# Fitting a minibinder to a flavoprotein domain

A phenylalanine stands out from one helix of our target, a flavoprotein domain-containing protein from the PVC group of bacteria. Our 70-residue minibinder gathers several side chains around it.

Target sequence: MKPKVLVGVSGGVAAYKAADVVSQLVKAGCDVRVVMTESATKFVGPASFAALTQEKVLMSMFPESNSGGMDIIYPHLYPATEADAFLVIPATANTIAKIAHGLGDDLVSCSALSLKADCKRIFCPAMNFQMWENPVVQDNVKKLLHYGWHQVGPEKGRLACGTSGYGRLSSQTAITQIVLNSVF

Starting binder: MTAKELLDDDEFEMDLEQLDESEAMAVMNAMQNLDPTPGDIEKARAFIKSFFEGKGESITDAEIDSILGL

The two are predicted to dock like this:
């Protein structure tokens, strides 16, 4: 039986890189589903994920047609409750905070609240380096680690001006390998 | 140089991460051709120019237009 991997895409510059990870996971034999925050759809087109997974991409807690198909009445529950792994990419400061404190007001954070007990939980931070160095962000990261989340990254990156800091998303290949190792 | 090649540049990505969310959205819309507004394109031109100047390099308006597919 194929491992079921749920990919939660948060809004950030690195969101478009999630498509390459999804592609690699599908090619490696995973059954992949994608949920996106509304902000994420402004950084990367959801059609790319739909084409890669051959599945509907869930983007809203409240689908615009509540009188529409019954199969999307509970979009935050269905893929999350069956997932063998949940990958958050990118894990923004906002999404990390929501998960750390049990807020579920978007599809990514709500999915995090609905995972089965043995689901592998992986998050890939990406943000500006002042946010990454902020003690409140670091405390939230520690809470995720305490709750059994596996952190991938962030990496150190250099600005055009020559200064450096942590906040860059880890390589798509490294992220893919961590997910595959968790479910195979 | 293409927009995809520039987006894959680690320094360019890192400079993008420093922008506030609305500015980053505008630049990404223009570079990925996600239905950019004229304002999005203007912000992307300014950002690309600033990136190369930050490296001590020059870039022409024609080269920026080529990156943006204009």
């Amino acid at each position: 039986m194929k491992p079921k991997v749920l990919v939660g895409v948060s809004g950030g510059v690195a969101a478009y890189k999630a498509a390459d990870v999804v592609s690699q996971l599908v090619k490696a034999g995973c059954d992949v589903r994608v949920v996106m925050t509304e902000s994420a759809t402004k950084f990367v087109g959801p059609a790319s994920f739909a084409a890669l997974t051959q599945e509907k991409v869930l983007m809203s807690m409240f689908p615009e047609s509540n009188s529409g198909g019954m199969d999307i009445i509970y979009p935050h529950l269905y893929p999350a409750t069956e997932a063998d792994a949940f990958l958050v990419i990118p894990a923004t400061a906002n999404t990390i905070a929501k998960i750390a404190h049990g807020l579920g007001d978007d599809l990514v954070s709500c999915s995090a609240l609905s995972l089965k007990a043995d689901c592998k939980r992986i998050f890939c931070p990406a943000m500006n380096f002042q946010m990454w160095e902020n003690p409140v962000v670091q405390d939230n990261v520690k809470k995720l680690l305490h709750y059994g989340w596996h952190q991938v990254g962030p990496e150190k990156g250099r600005l055009a001006c020559g200064t450096s800091g942590y906040g860059r998303l880890s390589s798509q290949t490294a992220i893919t390998q961590i997910v595959l190792n968790s479910v195979f | 140089m293409t927009a995809k090649e520039l987006l894959d540049d680690d320094e360019f990505e890192m400079d993008l991460e420093q922008l506030d969310e609305s500015e980053a959205m505008a630049v990404m819309n223009a570079m990925q051709n996600l239905d950019p507004t004229p304002g999005d394109i203007e912000k992307a031109r300014a950002f690309i120019k600033s990136f190369f100047e930050g490296k001590g390099e020059s870039i022409t308006d024609a080269e920026i237009d080529s990156i943006l597919g204009l």

That residue is target Phe43, and the binder's third helix covers it. The second helix runs past target Val13, Asn128 and the stretch from Gly157 to Arg168. Every structure and binding outcome here is a computational estimate, and none has been measured. Each variant is compared with the working design, the best one so far.

## Asp15Trp/Met25Phe

Does Asp15Trp/Met25Phe strengthen or weaken the complex? It is predicted to weaken it. Binder Phe25 keeps methionine's partners, but Trp15 gives up a hydrogen bond to the backbone of target Ala160, and nearby binder Gln18 loses its packing. We keep the starting design.

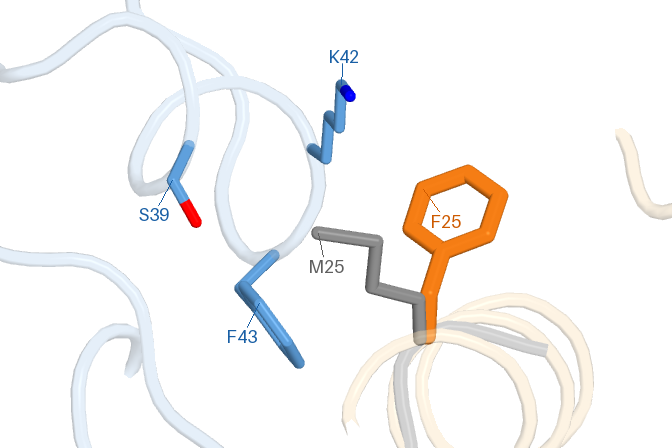
Met25Phe beside target Ser39, Lys42 and Phe43, with the old side chain gray, the new one orange and target residues blue. These views use one predicted model apiece and draw its polar contacts as dashes; a bond that most other predictions lack is treated as absent in the text.

## Met25Ala/Gly54Ala

Is Met25Ala/Gly54Ala a good idea or a bad one for binding? A good one: predicted affinity rises. Binder Ala25 releases target Lys42 but retains Phe43, while Ala54, in the fourth helix, settles against target Ala160, which glycine only grazed. Alanine also favors helices more than glycine does, which may help, though neither mutation is tested alone. This becomes the working design.

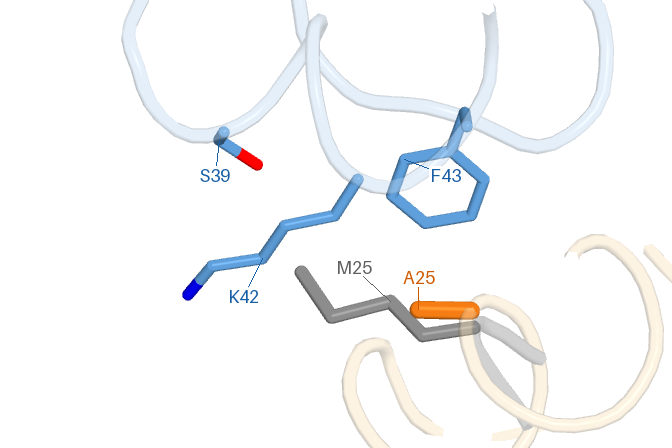
Met25Ala beside target Ser39, Lys42 and Phe43.

## Glu17Met/Asn29Arg

What does Glu17Met/Asn29Arg do to the interaction? It tightens it in the model. Binder Glu17 only skimmed the surface, whereas Met17 nestles against target Val13, Met127 and Asn128, hydrogen-bonding to the last through its own backbone. Binder Asp8 also gains a hydrogen bond to target Tyr16.

Position 29 stays peripheral, so the likelier explanation is that an uncharged, flexible chain suits this largely nonpolar patch. Both mutations carry forward.

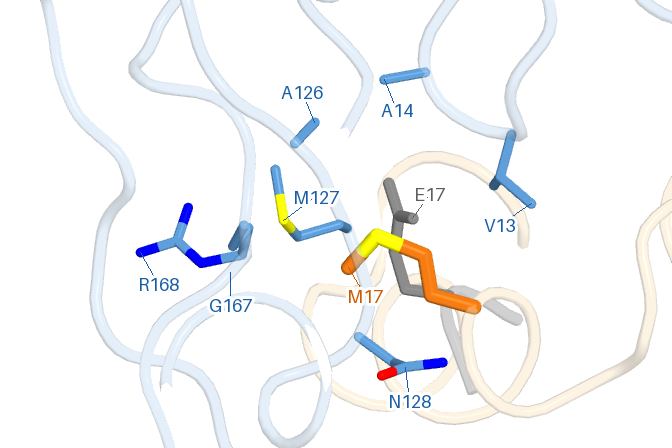
Glu17Met among target Val13, Met127 and Asn128.

## Glu21Asp/Met31Leu

Does Glu21Asp/Met31Leu make the complex stronger or weaker? Neither, by prediction. The shorter binder Asp21 still touches target Phe43 but loses the hydrogen bond to Ser39, and position 31 has no lasting contact. Binder Asp8 also loses its bond to target Tyr16. We adopt neither mutation.

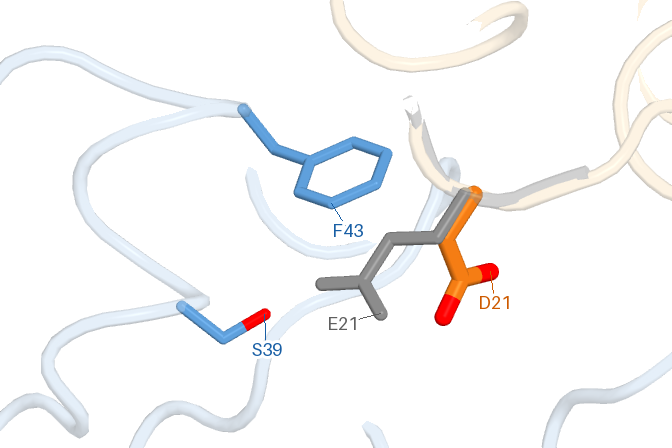
Glu21Asp beside target Ser39 and Phe43.

## Asp20Pro/Ser22Asp

How about Asp20Pro/Ser22Asp, good idea or bad? Neither, really: computed binding holds steady. These positions lie where a loop enters the binder's third helix, and neither engages the target before or after. The working design stands.

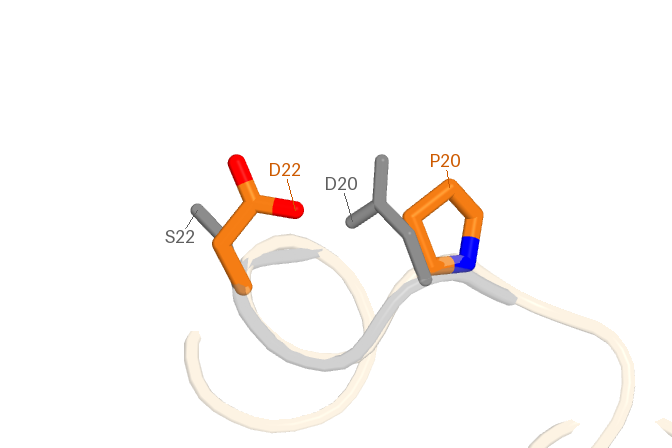
Asp20Pro/Ser22Asp, with no target residue close enough to draw.

## Asp35Asn/Lys43Thr

What happens to the interaction with Asp35Asn/Lys43Thr? Nothing notable is predicted. The binder sheds charges in a loop and its fourth helix, both without steady target contact. We leave these mutations behind.

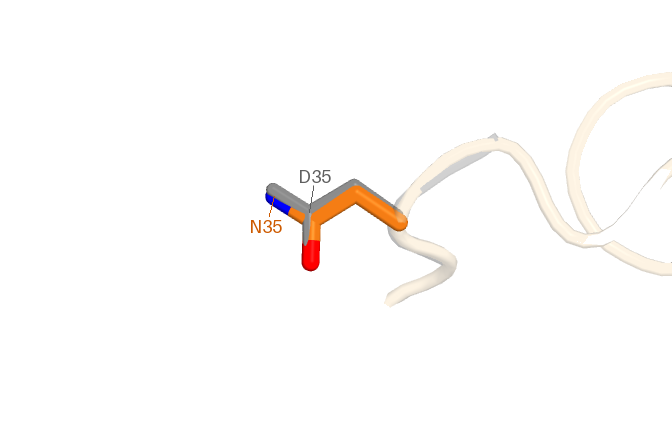
Asp35Asn, with no target residue in drawing range.

## Glu21Asp/Ser50Ala

Will Glu21Asp/Ser50Ala strengthen or weaken the complex? It is expected to do neither, and is not kept. Binder position 50 has no steady partner, and Asp21 again holds target Phe43 without bonding to Ser39. That hydrogen bond appears dispensable.

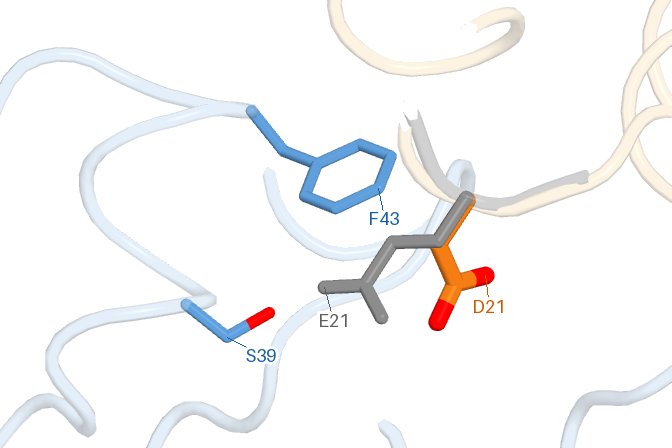
Glu21Asp near target Ser39 and Phe43.

## Glu13Trp/Met28Leu

Good idea or bad, Glu13Trp/Met28Leu? Bad: predicted binding drops sharply, and we discard it. Binder Trp13 lies against target Val13, Tyr16 and Lys17 but cannot replace glutamate's salt bridge to that lysine. Binder Leu28 exchanges target Tyr16 for Val13, and binder Asp8 and Met17 lose their hydrogen bonds. The new packing apparently cannot repay these losses.

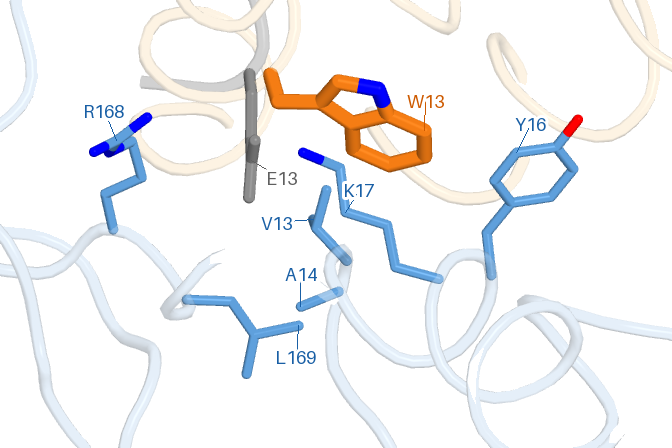
Glu13Trp among target Val13, Tyr16 and Lys17.

## Glu11Ala/Ala25Ile

How does Glu11Ala/Ala25Ile affect the interaction? The modelled interaction holds. Binder Ala11 forfeits a salt bridge with target Arg158, while binder Ile25 adds contact with target Lys42. These effects may cancel, or both may be small. The working design stays.

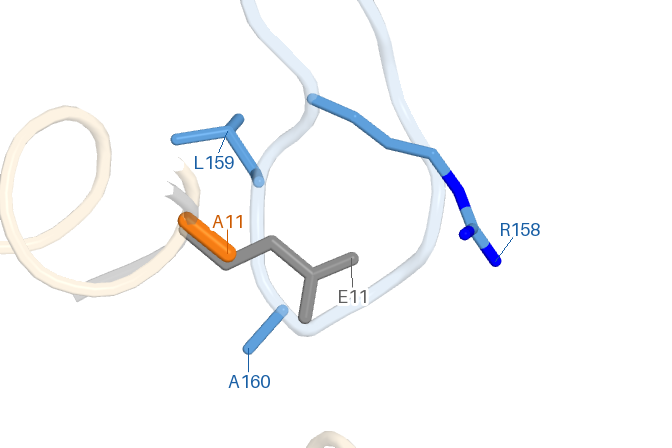
Glu11Ala beside target Arg158, Leu159 and Ala160.

## Asp8Ala/Met17Arg

Is the complex stronger or weaker with Asp8Ala/Met17Arg? Much weaker, by prediction. Binder Ala8 lacks aspartate's hydrogen bond to target Tyr16. Binder Arg17 bonds to the backbone of target Gly167 but abandons Val13 and the hydrogen bond to Asn128. As with glutamate, charge may suit this spot poorly, although position 8 could share the blame. Neither is kept.

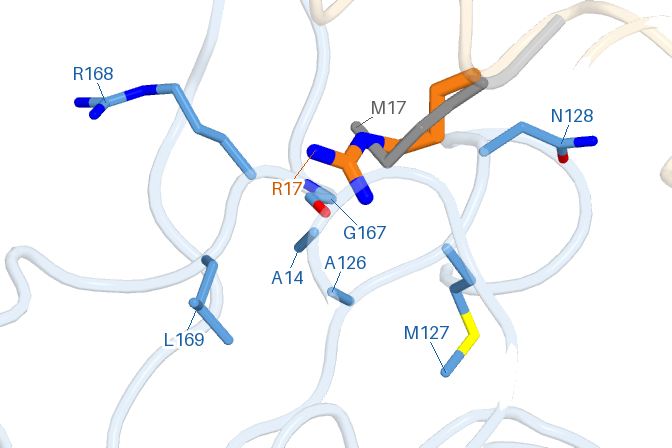
Met17Arg among target Met127, Asn128 and Gly167.

## Met14Leu/Ala24Leu

Would Met14Leu/Ala24Leu be a good move or a bad one? A bad one: computed affinity falls steeply, so we drop it. Branched binder Leu14 trades target Leu159 for Phe129. Binder Leu24 reaches target Val13, but its neighbors Glu21 and Ala25 come off target Phe43, which suggests crowding around the ring.

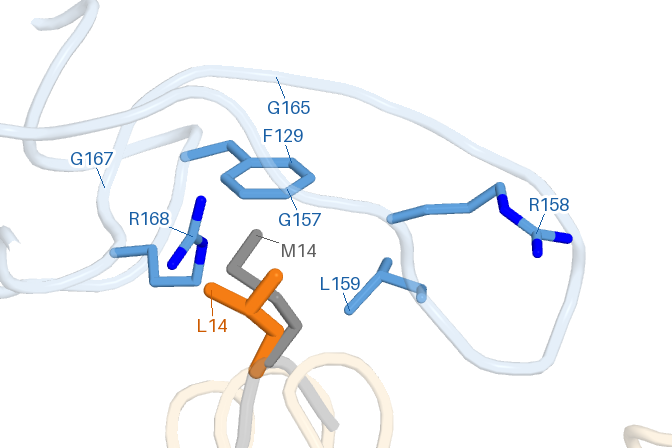
Met14Leu among target Phe129, Arg158, Leu159 and Arg168.

## Asp15Val/Leu16Tyr

What does Asp15Val/Leu16Tyr do to the interaction? It loosens it greatly in the model. The binder's new tyrosine meets target Val13 as leucine did, but valine's side chain cannot hydrogen-bond to the backbone of target Ala160. Tryptophan lost that bond too, hinting that it matters, though neither replacement came alone. We retain the working design.

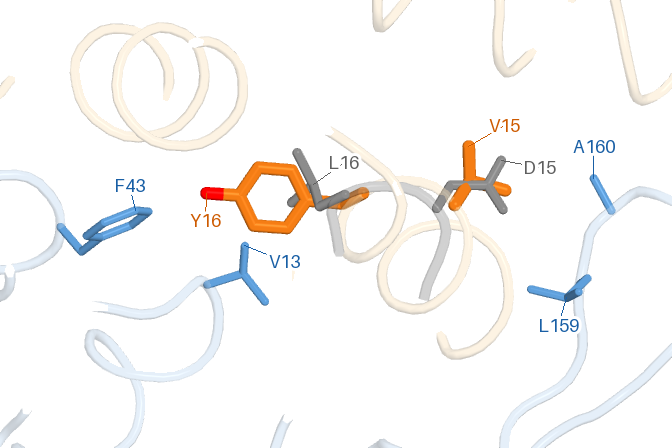
Asp15Val/Leu16Tyr with target Val13, Phe43, Leu159 and Ala160.

## Ala25Glu/Ala54Lys

Does Ala25Glu/Ala54Lys strengthen or weaken the complex? Neither, the prediction says. Binder Glu25 rests on target Lys42 and Phe43, and binder Lys54 still meets target Ala160. Both positions seem to tolerate long, charged chains, but the alanines stay.

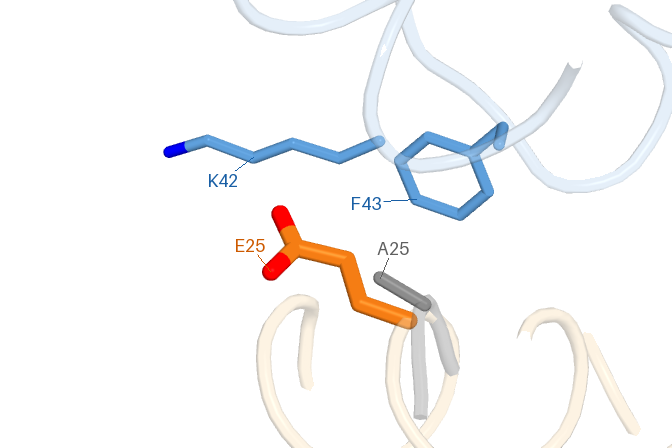
Ala25Glu beside target Lys42 and Phe43.

## Gln18Tyr/Ala24Leu

And Gln18Tyr/Ala24Leu, good idea or bad? Bad: binding is expected to drop. Binder Tyr18 preserves a hydrogen bond to target Gln130 and adds one to the backbone of Phe129. Yet with Leu24 present, binder Glu21 again leaves target Phe43, so crowding may mask any benefit from tyrosine. We pass on both.

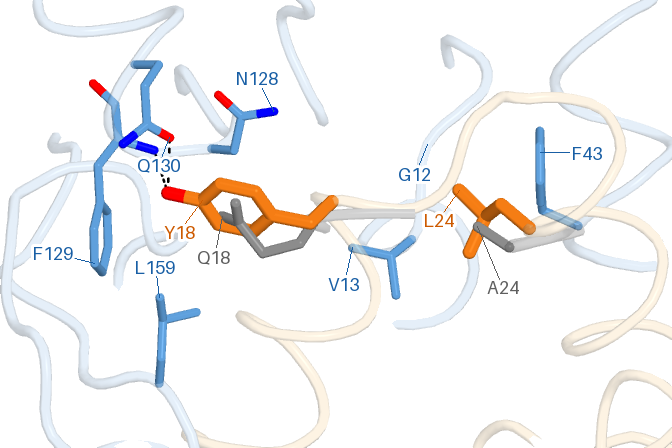
Gln18Tyr/Ala24Leu with target Val13, Phe43, Phe129 and Gln130.

## Met14Gln/Ala24Leu

What becomes of the interaction with Met14Gln/Ala24Leu? It is predicted to loosen severely. The more polar binder Gln14 loses methionine's contact with target Arg168, and binder Glu21 parts from both target Ser39 and Phe43. Either site could be responsible, and neither mutation is kept.

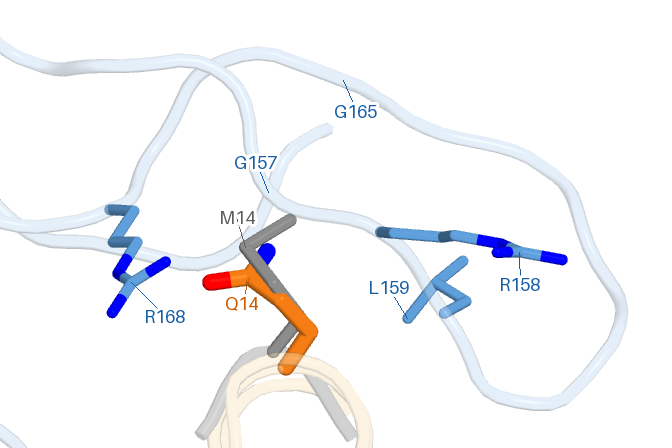
Met14Gln among target Gly157, Arg158, Leu159 and Arg168.

## Ala24Leu/Met28Phe

Does Ala24Leu/Met28Phe leave the complex stronger or weaker? Far weaker, as computed, so we set it aside. Binder Phe28 retains target Tyr16 and Phe43 and adds Val13, but binder Glu21 and Ala25 lose their hold on target Phe43. This recurring disturbance points toward Leu24, without isolating it.

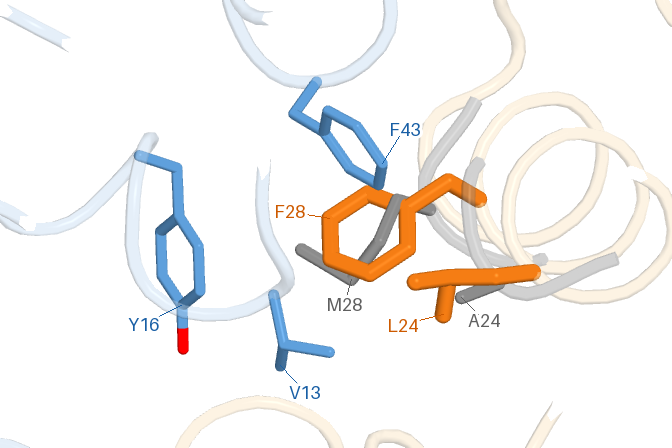
Ala24Leu/Met28Phe with target Val13, Tyr16 and Phe43.

## Met17Leu/Lys55Arg

Is Met17Leu/Lys55Arg good or bad for binding? Neither: predicted affinity barely moves. Binder Leu17 preserves contact with target Val13 and Met127 and the hydrogen bond to Asn128, so it seems a fair nonpolar substitute. Binder Arg55 stays on target Ala160, although other packing there is lost. The working design remains.

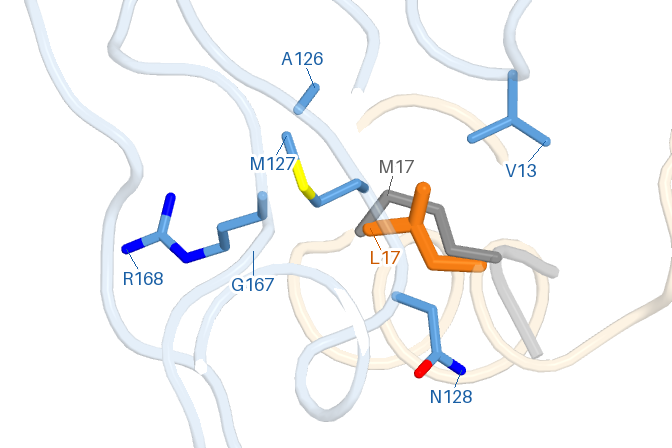
Met17Leu among target Val13, Met127, Asn128 and Arg168.

## Met17Ile/Leu34Asn

What does Met17Ile/Leu34Asn do to the interaction? The model has it loosening. Binder Ile17 loses target Val13 and the hydrogen bond to Asn128, perhaps because isoleucine branches closer to the backbone than leucine. In the binder's loop, polar Asn34 also gives up packing against target Val44, so the cause remains uncertain. We keep neither.

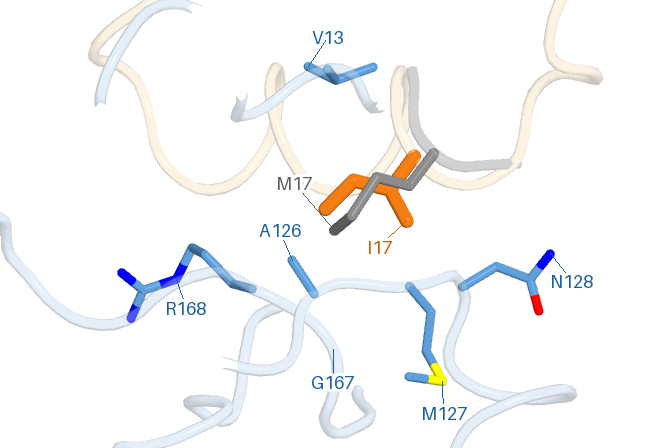
Met17Ile among target Val13, Met127 and Asn128.

## What does this target want?

The best design carries Glu17Met/Met25Ala/Asn29Arg/Gly54Ala. It is predicted to bind far better than the start, with a confidently modelled interface.

Final binder: MTAKELLDDDEFEMDLMQLDESEAAAVMRAMQNLDPTPGDIEKARAFIKSFFEAKGESITDAEIDSILGL

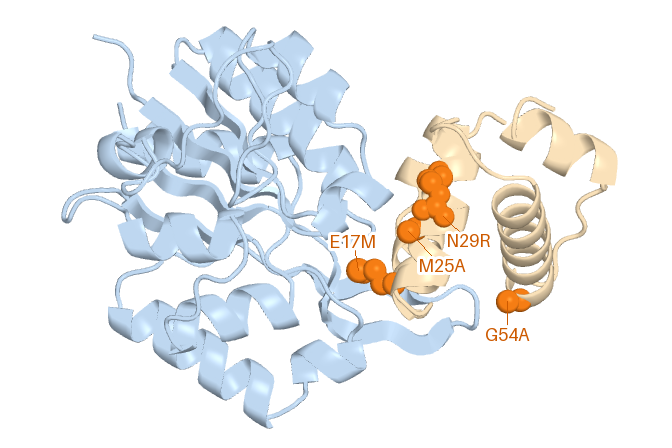
The final complex, with the target pale blue, the binder pale orange and the mutated side chains as orange spheres.

Because mutations came in pairs, lessons about single positions are inferences. On the binder's second helix, the predictions favor methionine or leucine at 17, reaching target Val13 and Met127, and flexible methionine at 14, against target Leu159 and Arg168. They also favor keeping two acids: Glu13 for target Lys17, and Asp15 for the backbone of target Ala160.

Around target Phe43, they favor a small alanine at binder position 24, methionine at 28 and either acid at 21, while 25 is more permissive. Nonpolar binder Leu34 against target Val44, and a side chain at 54 that reaches target Ala160, also appear worth keeping. The predictions argue against bulk at 24, charge or branching near the backbone at 17, and trading the acids at 13 and 15 for hydrophobic side chains.